Editing an antibody against a Clostridiaceae anti-sigma factor antagonist

The starting design is an antibody Fv whose heavy chain (HC) and light chain (LC) sit against a mostly helical patch of an anti-sigma factor antagonist from Clostridiaceae. Every structure and change in binding described here is computed, not measured.

The target sequence: MIIETYIQEHIKIVKISGEVNFENYREFGEGLMRSIKGSHNILLDLEGLTYLNSMGLSCIVKAYAFVKKDKRDFKLCALKEPIKKLFTITKLDKMIALYETLEDARSAYKK

The starting design: VH: QVQLQQPGAELVQPGTSVRLSCKASGYTFNNYNIHWVKQRPGQGLEWIGEILLLFDFENYNEKFKTKATLTVDKSSSTAYMQLSSLTSEDSAVYYCTRDEIGSAAFLYWGQGTLVTVSA VL: DIQMTQSPASLSASVGETVTITCRASGNIGSDLAWYQQKQGKSPQLLVYNANNLADGVPSRFSGSESGTQYSLKINSLQPEDFGSYYCQHISKLPYTFGSGTKLELK

Predicted structure:
Amino acid sequence: MIIETYIQEHIKIVKISGEVNFENYREFGEGLMRSIKGSHNILLDLEGLTYLNSMGLSCIVKAYAFVKKDKRDFKLCALKEPIKKLFTITKLDKMIALYETLEDARSAYKK
Amino acid sequence: QVQLQQPGAELVQPGTSVRLSCKASGYTFNNYNIHWVKQRPGQGLEWIGEILLLFDFENYNEKFKTKATLTVDKSSSTAYMQLSSLTSEDSAVYYCTRDEIGSAAFLYWGQGTLVTVSA
Amino acid sequence: DIQMTQSPASLSASVGETVTITCRASGNIGSDLAWYQQKQGKSPQLLVYNANNLADGVPSRFSGSESGTQYSLKINSLQPEDFGSYYCQHISKLPYTFGSGTKLELK
Repeated sequence: MIIETYIQEHIKIVKISGEVNFENYREFGEGLMRSIKGSHNILLDLEGLTYLNSMGLSCIVKAYAFVKKDKRDFKLCALKEPIKKLFTITKLDKMIALYETLEDARSAYKK
Repeated sequence: QVQLQQPGAELVQPGTSVRLSCKASGYTFNNYNIHWVKQRPGQGLEWIGEILLLFDFENYNEKFKTKATLTVDKSSSTAYMQLSSLTSEDSAVYYCTRDEIGSAAFLYWGQGTLVTVSA
Repeated sequence: DIQMTQSPASLSASVGETVTITCRASGNIGSDLAWYQQKQGKSPQLLVYNANNLADGVPSRFSGSESGTQYSLKINSLQPEDFGSYYCQHISKLPYTFGSGTKLELK
């Protein structure tokens, strides 16, 4: 799995590609926590994420909690349907803002 | 059968704290979220917050964020809400309730605890 | 936060009448709306979830509907046991806010 970051229009975009599984979830969690440090609002771009287990999902919840405690916004976009279902079944979609596209999420930040 | 058991009443003094309990039975406690709802006498319902047992994570209505603290004891299948710095505005019935898998609607409710903050 | 504007605040009706209670959401909540009945001194009881799905055991004289951001609970042919208070609630995003309630009284 690969984590790439860049800043655009005062938002830090964290792009995640590949699979998060029981072999790499610790590496994913540590990399994600490093990626969200700083003062920027966070947008996770999950277009490239093809598999996510419960340990990986918990890593995302932990990152959300850190950013929220730091009084910054944390949004997700471009979830593939299997990943999106993990959020809806667990009701994480009721607390974490999800968007269909990167552009939709960026538009939401302009409010 | 799914049951959420709450004590019927608590009489408390202003400026103190109280911890309300909600004992769950008839289902797998850790698989569901527990919510708390306030109702002042003759008034409507207010959502206070929830605890997501799968993630040990609490969400609060901003109005109650400094008033209420939600905890659980998983070994006894019991949810708790502590109310701090009690005033007459806190005199109300407090319900615990459970959401459903795939829905945030509240099918199962406790009978409510009437908290009376005496003058 | 999404607010629910519920009307009317109170309603007097006779047994056998048909009544409608409405809620309007301040934002888009789709079908993420529930209706509750509360009789005096009792816990709320779920009537409708997902805007128009009756909970198990709820009589068919109850129905829910939606149009845009407006939601309605209709009670056909009121029975004596239907008097009490009714609340809508959105369940779209946190916080889950309730309408202010409608007290349905016997005329």

Residues are numbered sequentially along each chain, not by an antibody scheme. In the second HC binding loop, HC Phe55 rests against target Leu57, Val61, Thr90 and Leu92, while HC Phe57 covers target Tyr64, Ala65 and Met95.

Much of the remaining interface surrounds two lysines. Target Lys91 forms a salt bridge with HC Asp99 and a hydrogen bond with the backbone of HC Glu100. Target Lys94 forms a salt bridge with LC Asp32, lies against LC Tyr96 and makes hydrogen bonds to the backbone of LC Ile91 and Leu94. This design is the first baseline, meaning the best so far, on which each variant is built.

What happens with HC Phe57 to Tyr, LC Lys93 to Ala and LC Leu94 to Ile together? The phenylalanine covers target Tyr64, Ala65 and Met95, the lysine grazes target Lys94, and the leucine touches target Met95 while bonding backbone to backbone with Lys94. The variant is a much poorer predicted binder. It has no reliable modelled position on the target, and the loss cannot be assigned to any one edit.

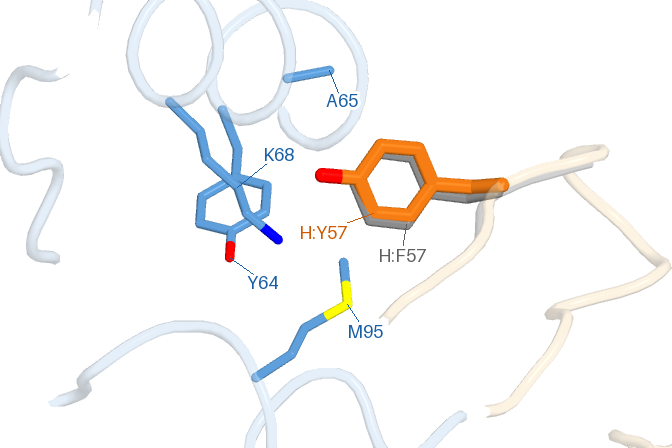
HC Phe57 (gray) to Tyr (orange), overlaid on the baseline pose, with target Tyr64, Ala65, Lys68 and Met95 in blue. These views use one predicted model apiece and draw its polar contacts as dashes; the text counts only contacts that most of the models share.

What about LC Tyr96 to Leu, replacing the ring that lies against target Lys94? The modelled interaction gets much weaker, and the antibody's placement becomes uncertain. A flat aromatic face probably supports the lysine's long carbon chain in a way that a shorter, branched leucine cannot.

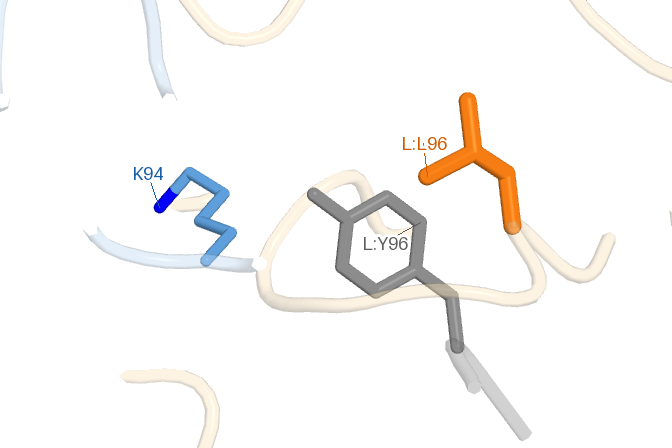
LC Tyr96 to Leu beside target Lys94.

How does the design respond to HC Phe57 to Ser, LC Lys93 to Tyr and LC Leu94 to Gly? The HC residue meets target Tyr64, Ala65 and Met95, and the LC pair lies along target Lys94 and Met95. This variant is expected to be a far weaker binder, with no dependable pose. Serine and glycine strip away nonpolar surface, and glycine may loosen its loop, though these effects cannot be separated.

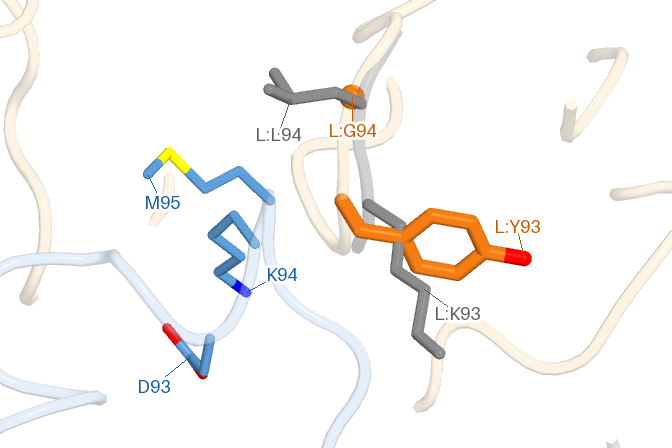
LC Lys93 to Tyr and Leu94 to Gly, overlaid on the baseline pose near target Asp93, Lys94 and Met95.

What does HC Ser103 to Arg do, at a position that only brushes target Lys91? It makes a much poorer predicted binder. There is no trustworthy structure to inspect, but a long, positive side chain could both crowd the loop and repel the nearby lysine.

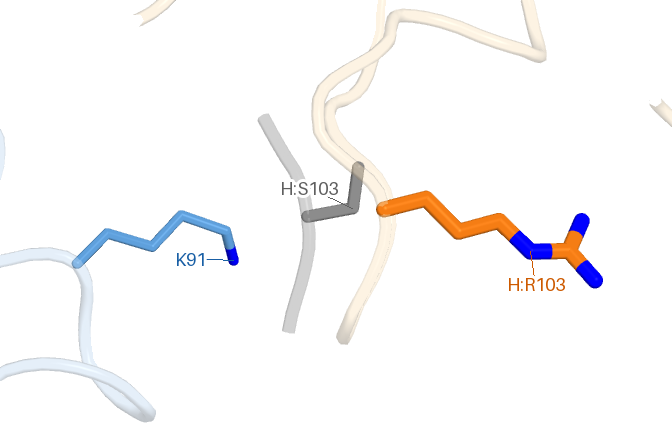
HC Ser103 to Arg, overlaid on the baseline pose beside target Lys91.

How does HC Glu100 to Ala fare, given that the glutamate bonds to target Lys91 through its backbone? The modelled interaction gets much stronger, and this variant becomes the baseline. Alanine keeps the backbone hydrogen bond, and HC Ser103 gains another to the same lysine. HC Asp99 no longer presses against Lys91 but retains its salt bridge.

An acid near a lysine can look useful, yet this residue's contact needs only its main chain. A small side chain may let the loop settle around Lys91 with its backbone better placed.

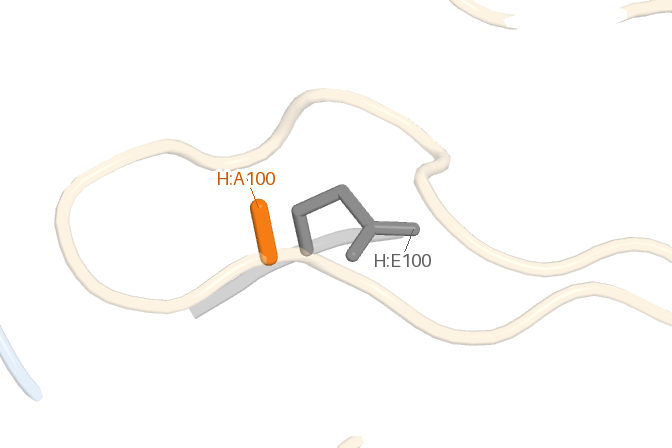
HC Glu100 to Ala, with no target residue close enough to draw.

What follows from LC Ile91 to Val, where the isoleucine's backbone bonds to target Lys94? The variant is a better predicted binder, and valine is carried forward alongside HC Ala100. The hydrogen bond remains, so the contacts do not explain the gain. Having one carbon fewer may ease packing within the antibody.

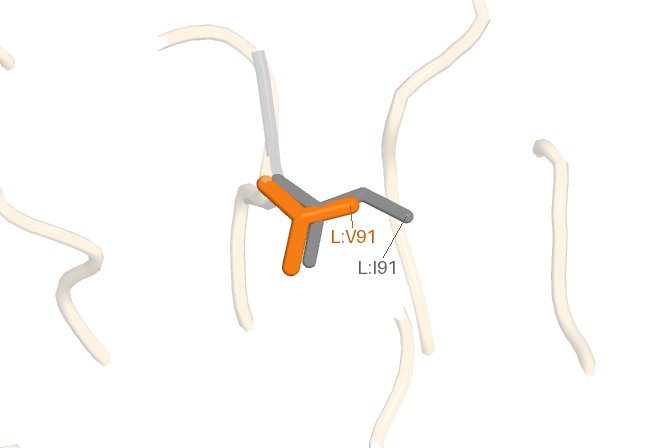
LC Ile91 to Val, with no target residue within drawing range.

Does LC Ser92 to Glu matter, when the serine makes only glancing contact with target Lys94? Predicted binding is about the same, so the baseline keeps serine. Glutamate also just skims the lysine and forms no salt bridge. Opposite charges probably need a suitable geometry as well as proximity to help.

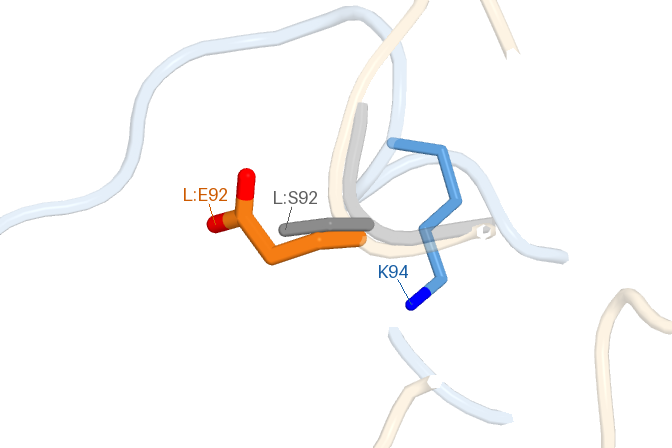
LC Ser92 to Glu next to target Lys94.

What comes of combining HC Asn33 to His, LC Leu94 to Tyr and LC Tyr96 to Trp? The asparagine lightly touches target Thr90 and Lys91, the leucine engages target Lys94 and Met95, and the tyrosine flanks Lys94. The result is expected to be a much weaker binder and cannot be placed reliably. Every replacement is larger, so crowding is plausible, but no single edit can be blamed.

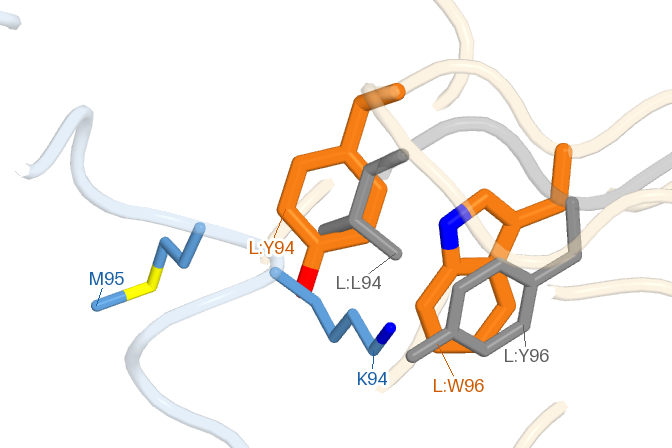
LC Leu94 to Tyr and Tyr96 to Trp with target Lys94 and Met95.

And LC Tyr96 to Phe, which removes just the hydroxyl from the ring beside target Lys94? The modelled interaction holds roughly steady, and tyrosine stays. Phenylalanine lies against the same lysine, which HC Ala104 now contacts too. Set beside the leucine result, this suggests that the ring matters much more than its hydroxyl.

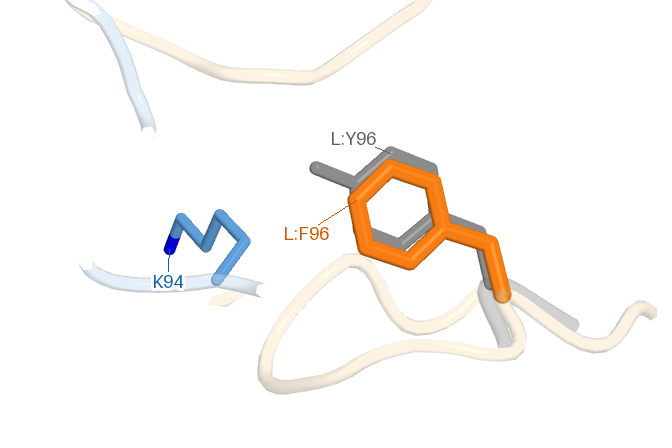
LC Tyr96 to Phe alongside target Lys94.

What is the effect of HC Leu52 to Pro, HC Phe57 to Gln and HC Ser103 to Gly? In the current baseline the leucine rests on target Met95, the phenylalanine spans target Val61, Tyr64, Ala65 and Met95, and the serine's backbone bonds to target Lys91. The variant is a far poorer predicted binder, without a convincing pose. Lost cover over Met95 could contribute, as could changes in loop shape from proline and glycine.

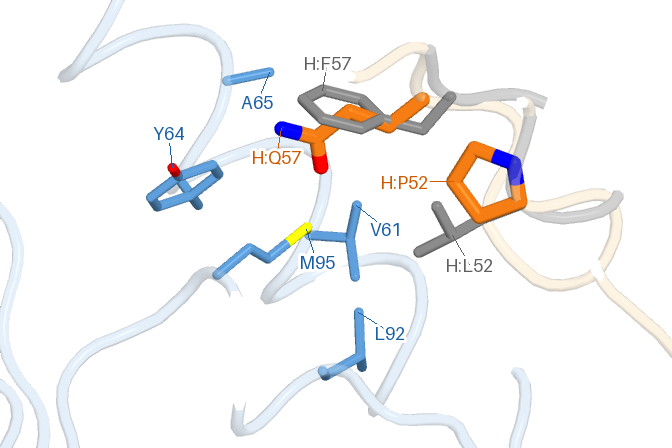
HC Phe57 to Gln and Leu52 to Pro, overlaid on the baseline pose with target Val61, Tyr64, Ala65, Leu92 and Met95.

Where do HC Asp99 to Ser, HC Ala100 to Lys and LC Ser92 to Thr lead? The HC residues hold target Lys91 by a salt bridge and a backbone hydrogen bond, while the LC serine grazes target Lys94. The modelled interaction gets far weaker, leaving the arrangement of the complex unclear. Removing a negative charge and adding a positive one probably makes the loop less hospitable to Lys91, although neither edit is tested alone.

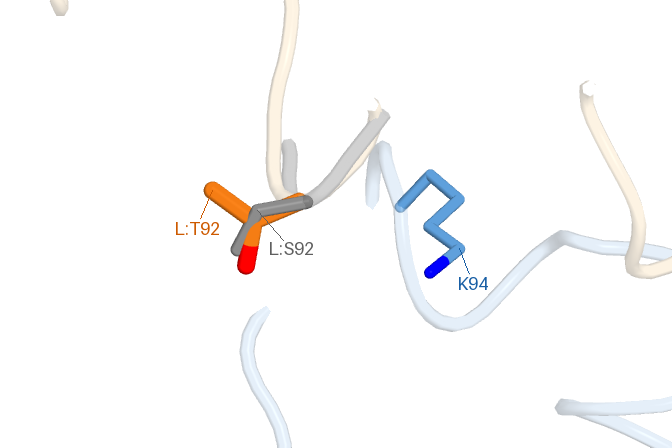
LC Ser92 to Thr, overlaid on the baseline pose near target Lys94.

How about HC Phe57 to Val alone, exchanging the ring over target Val61, Tyr64, Ala65 and Met95 for another nonpolar group? This is expected to be a much weaker binder. Valine only just reaches Val61 and Met95 and loses Tyr64 and Ala65. Being hydrophobic seems insufficient here without the size to span the patch.

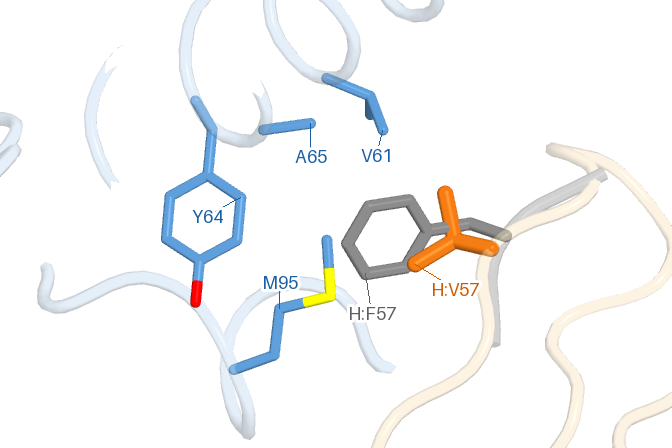
HC Phe57 to Val facing target Val61, Tyr64, Ala65 and Met95.

What if the same ring, with the same target contacts, is changed by HC Phe57 to Asn? The variant is a much poorer predicted binder, and no clear pose emerges. A short, polar amide is probably a bad match for this largely nonpolar surface.

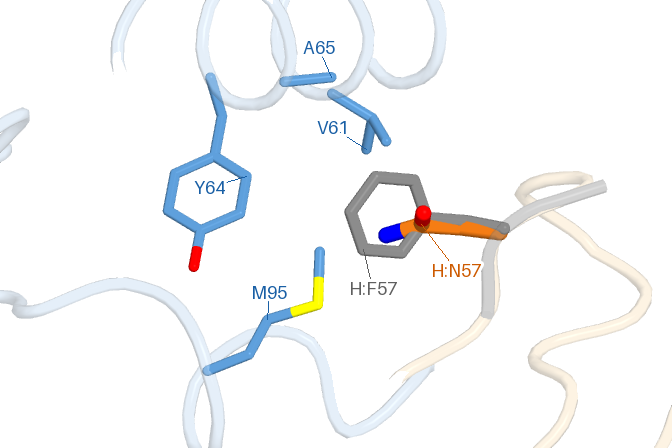
HC Phe57 to Asn, overlaid on the baseline pose with target Val61, Tyr64, Ala65 and Met95.

What happens with HC Leu54 to Arg, HC Phe57 to Tyr and HC Ile101 to Glu? The leucine brushes target Thr90, the phenylalanine covers target Val61, Tyr64, Ala65 and Met95, and the isoleucine has no consistent target contact. The modelled interaction gets stronger, and all three edits enter the baseline.

HC Tyr57 keeps an aromatic ring on Tyr64, Ala65 and Met95, though it no longer sits snugly against Val61. HC Arg54 still only brushes Thr90, and HC Glu101 now just reaches target Lys91, where it may add some charge attraction. The credit belongs to the group. Since tyrosine is acceptable here, the loss in the first variant may have come from its LC edits, although the surrounding sequence differs too.

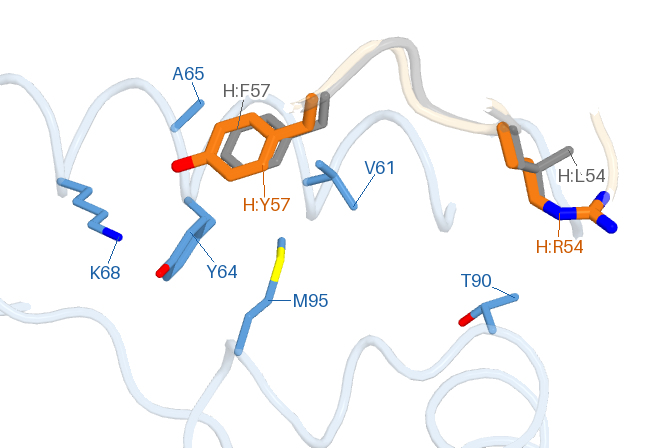
HC Phe57 to Tyr and Leu54 to Arg with target Val61, Tyr64, Ala65, Lys68, Thr90 and Met95.

How does this baseline take HC Tyr57 to Val, replacing the ring on target Tyr64, Ala65 and Met95? The variant is expected to be a weaker binder. Valine again makes only faint contact with target Val61 and Met95. HC Asn59 now leans on Met95, but apparently cannot make up for the missing ring.

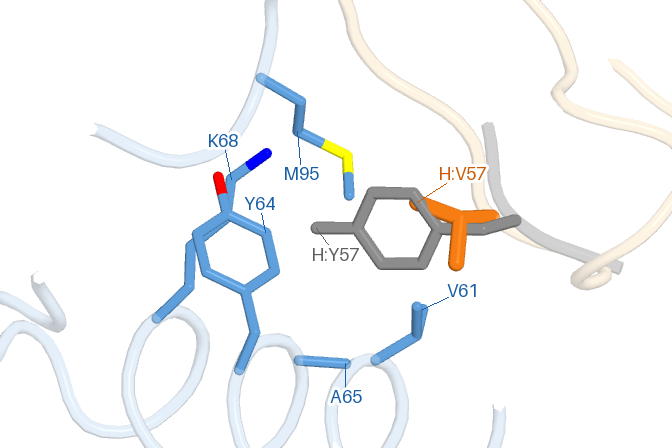
HC Tyr57 to Val with target Val61, Tyr64, Ala65, Lys68 and Met95.

What does LC Tyr96 to Phe do in this setting, where the tyrosine still flanks target Lys94? Predicted binding is essentially unchanged, and the edit is not kept. Phenylalanine preserves the contact, again suggesting that either ring can serve.

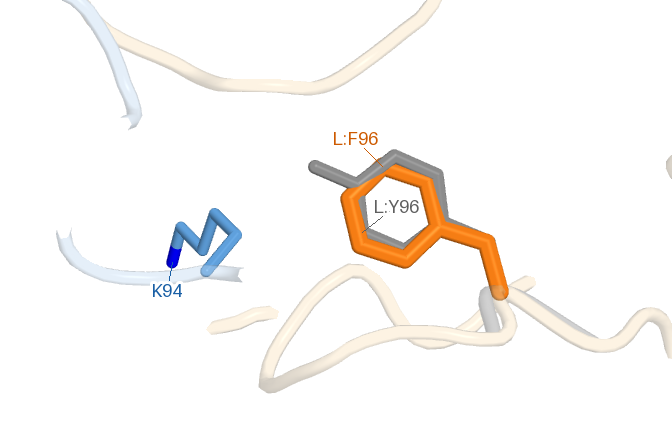
LC Tyr96 to Phe near target Lys94.

How does LC Asn53 to Lys fare, at a position in the second LC binding loop with no lasting target contact? The modelled interaction stays about level, so asparagine remains. Lysine finds no steady partner on the target either, which likely explains why its charge makes little difference.

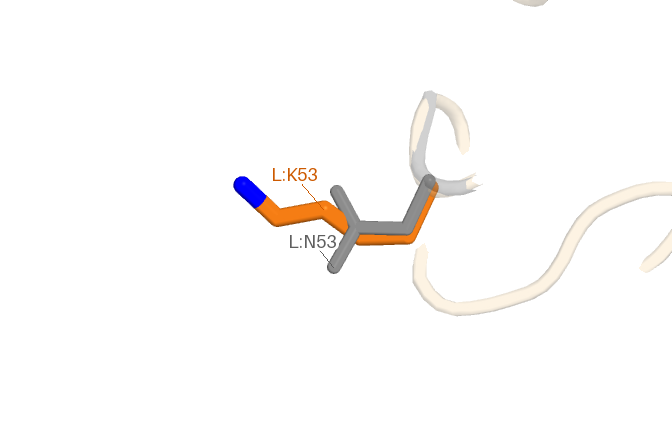
LC Asn53 to Lys, with no target residue near enough to show.

What results from HC Asp99 to Gln, LC Asp32 to Asn and LC Ser92 to Thr? The aspartates form salt bridges with target Lys91 and Lys94 respectively, and the serine skims Lys94. The variant is a much poorer predicted binder. HC Gln99 scarcely reaches Lys91, LC Asn32 offers Lys94 a neutral hydrogen bond, and LC Thr92 remains peripheral. Losing both salt bridges is the likely cause, though the share of each edit is unknown.

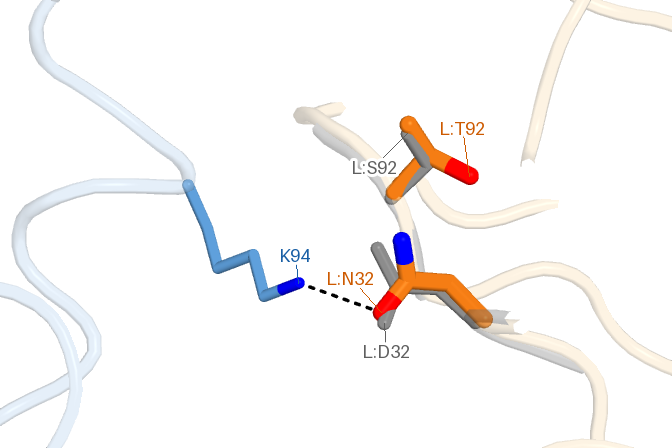
LC Asp32 to Asn and Ser92 to Thr around target Lys94.

The best design overall carries HC Leu54 to Arg, Phe57 to Tyr, Glu100 to Ala and Ile101 to Glu, together with LC Ile91 to Val. It is expected to be a much stronger binder than the starting design, and its interface is modelled with confidence.

Its sequence: VH: QVQLQQPGAELVQPGTSVRLSCKASGYTFNNYNIHWVKQRPGQGLEWIGEILLRFDYENYNEKFKTKATLTVDKSSSTAYMQLSSLTSEDSAVYYCTRDAEGSAAFLYWGQGTLVTVSA VL: DIQMTQSPASLSASVGETVTITCRASGNIGSDLAWYQQKQGKSPQLLVYNANNLADGVPSRFSGSESGTQYSLKINSLQPEDFGSYYCQHVSKLPYTFGSGTKLELK

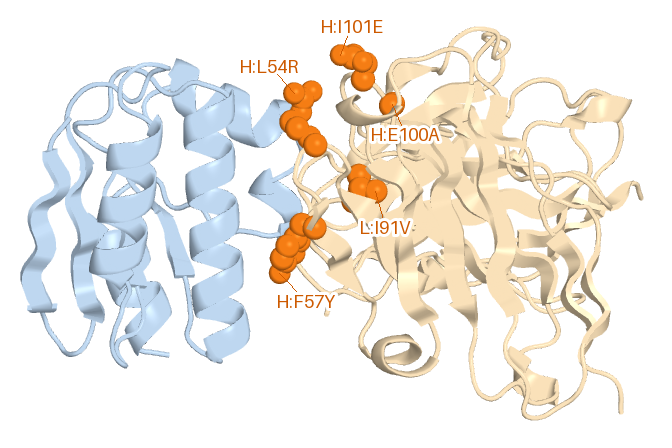
The whole final complex, with the target in pale blue, the antibody in pale orange and the side chains that differ from the start as orange spheres.

Against this target, the predictions favor broad aromatic cover for the nonpolar helical surface. HC position 57 suits Phe or Tyr, reaching target Tyr64, Ala65 and Met95, and does poorly with the smaller Val or Asn. HC Phe55 covers the neighboring patch, and HC Leu52 and LC Leu94 both rest on Met95. These look worth keeping, although Phe55 is never edited and the leucines change only alongside other residues.

The predictions also favor giving each of the two target lysines an acidic partner and backbone hydrogen bonds. For Lys91, that means HC Asp99 with small residues nearby, Ala at HC 100 and Ser at HC 103. For Lys94, it means LC Asp32, the backbones of LC Val91 and Leu94, and a Tyr or Phe ring at LC 96. The changes to avoid are shrinking the rings at HC 57 and LC 96, neutralizing the pair of aspartates, and placing long, positive side chains in the loop that holds target Lys91.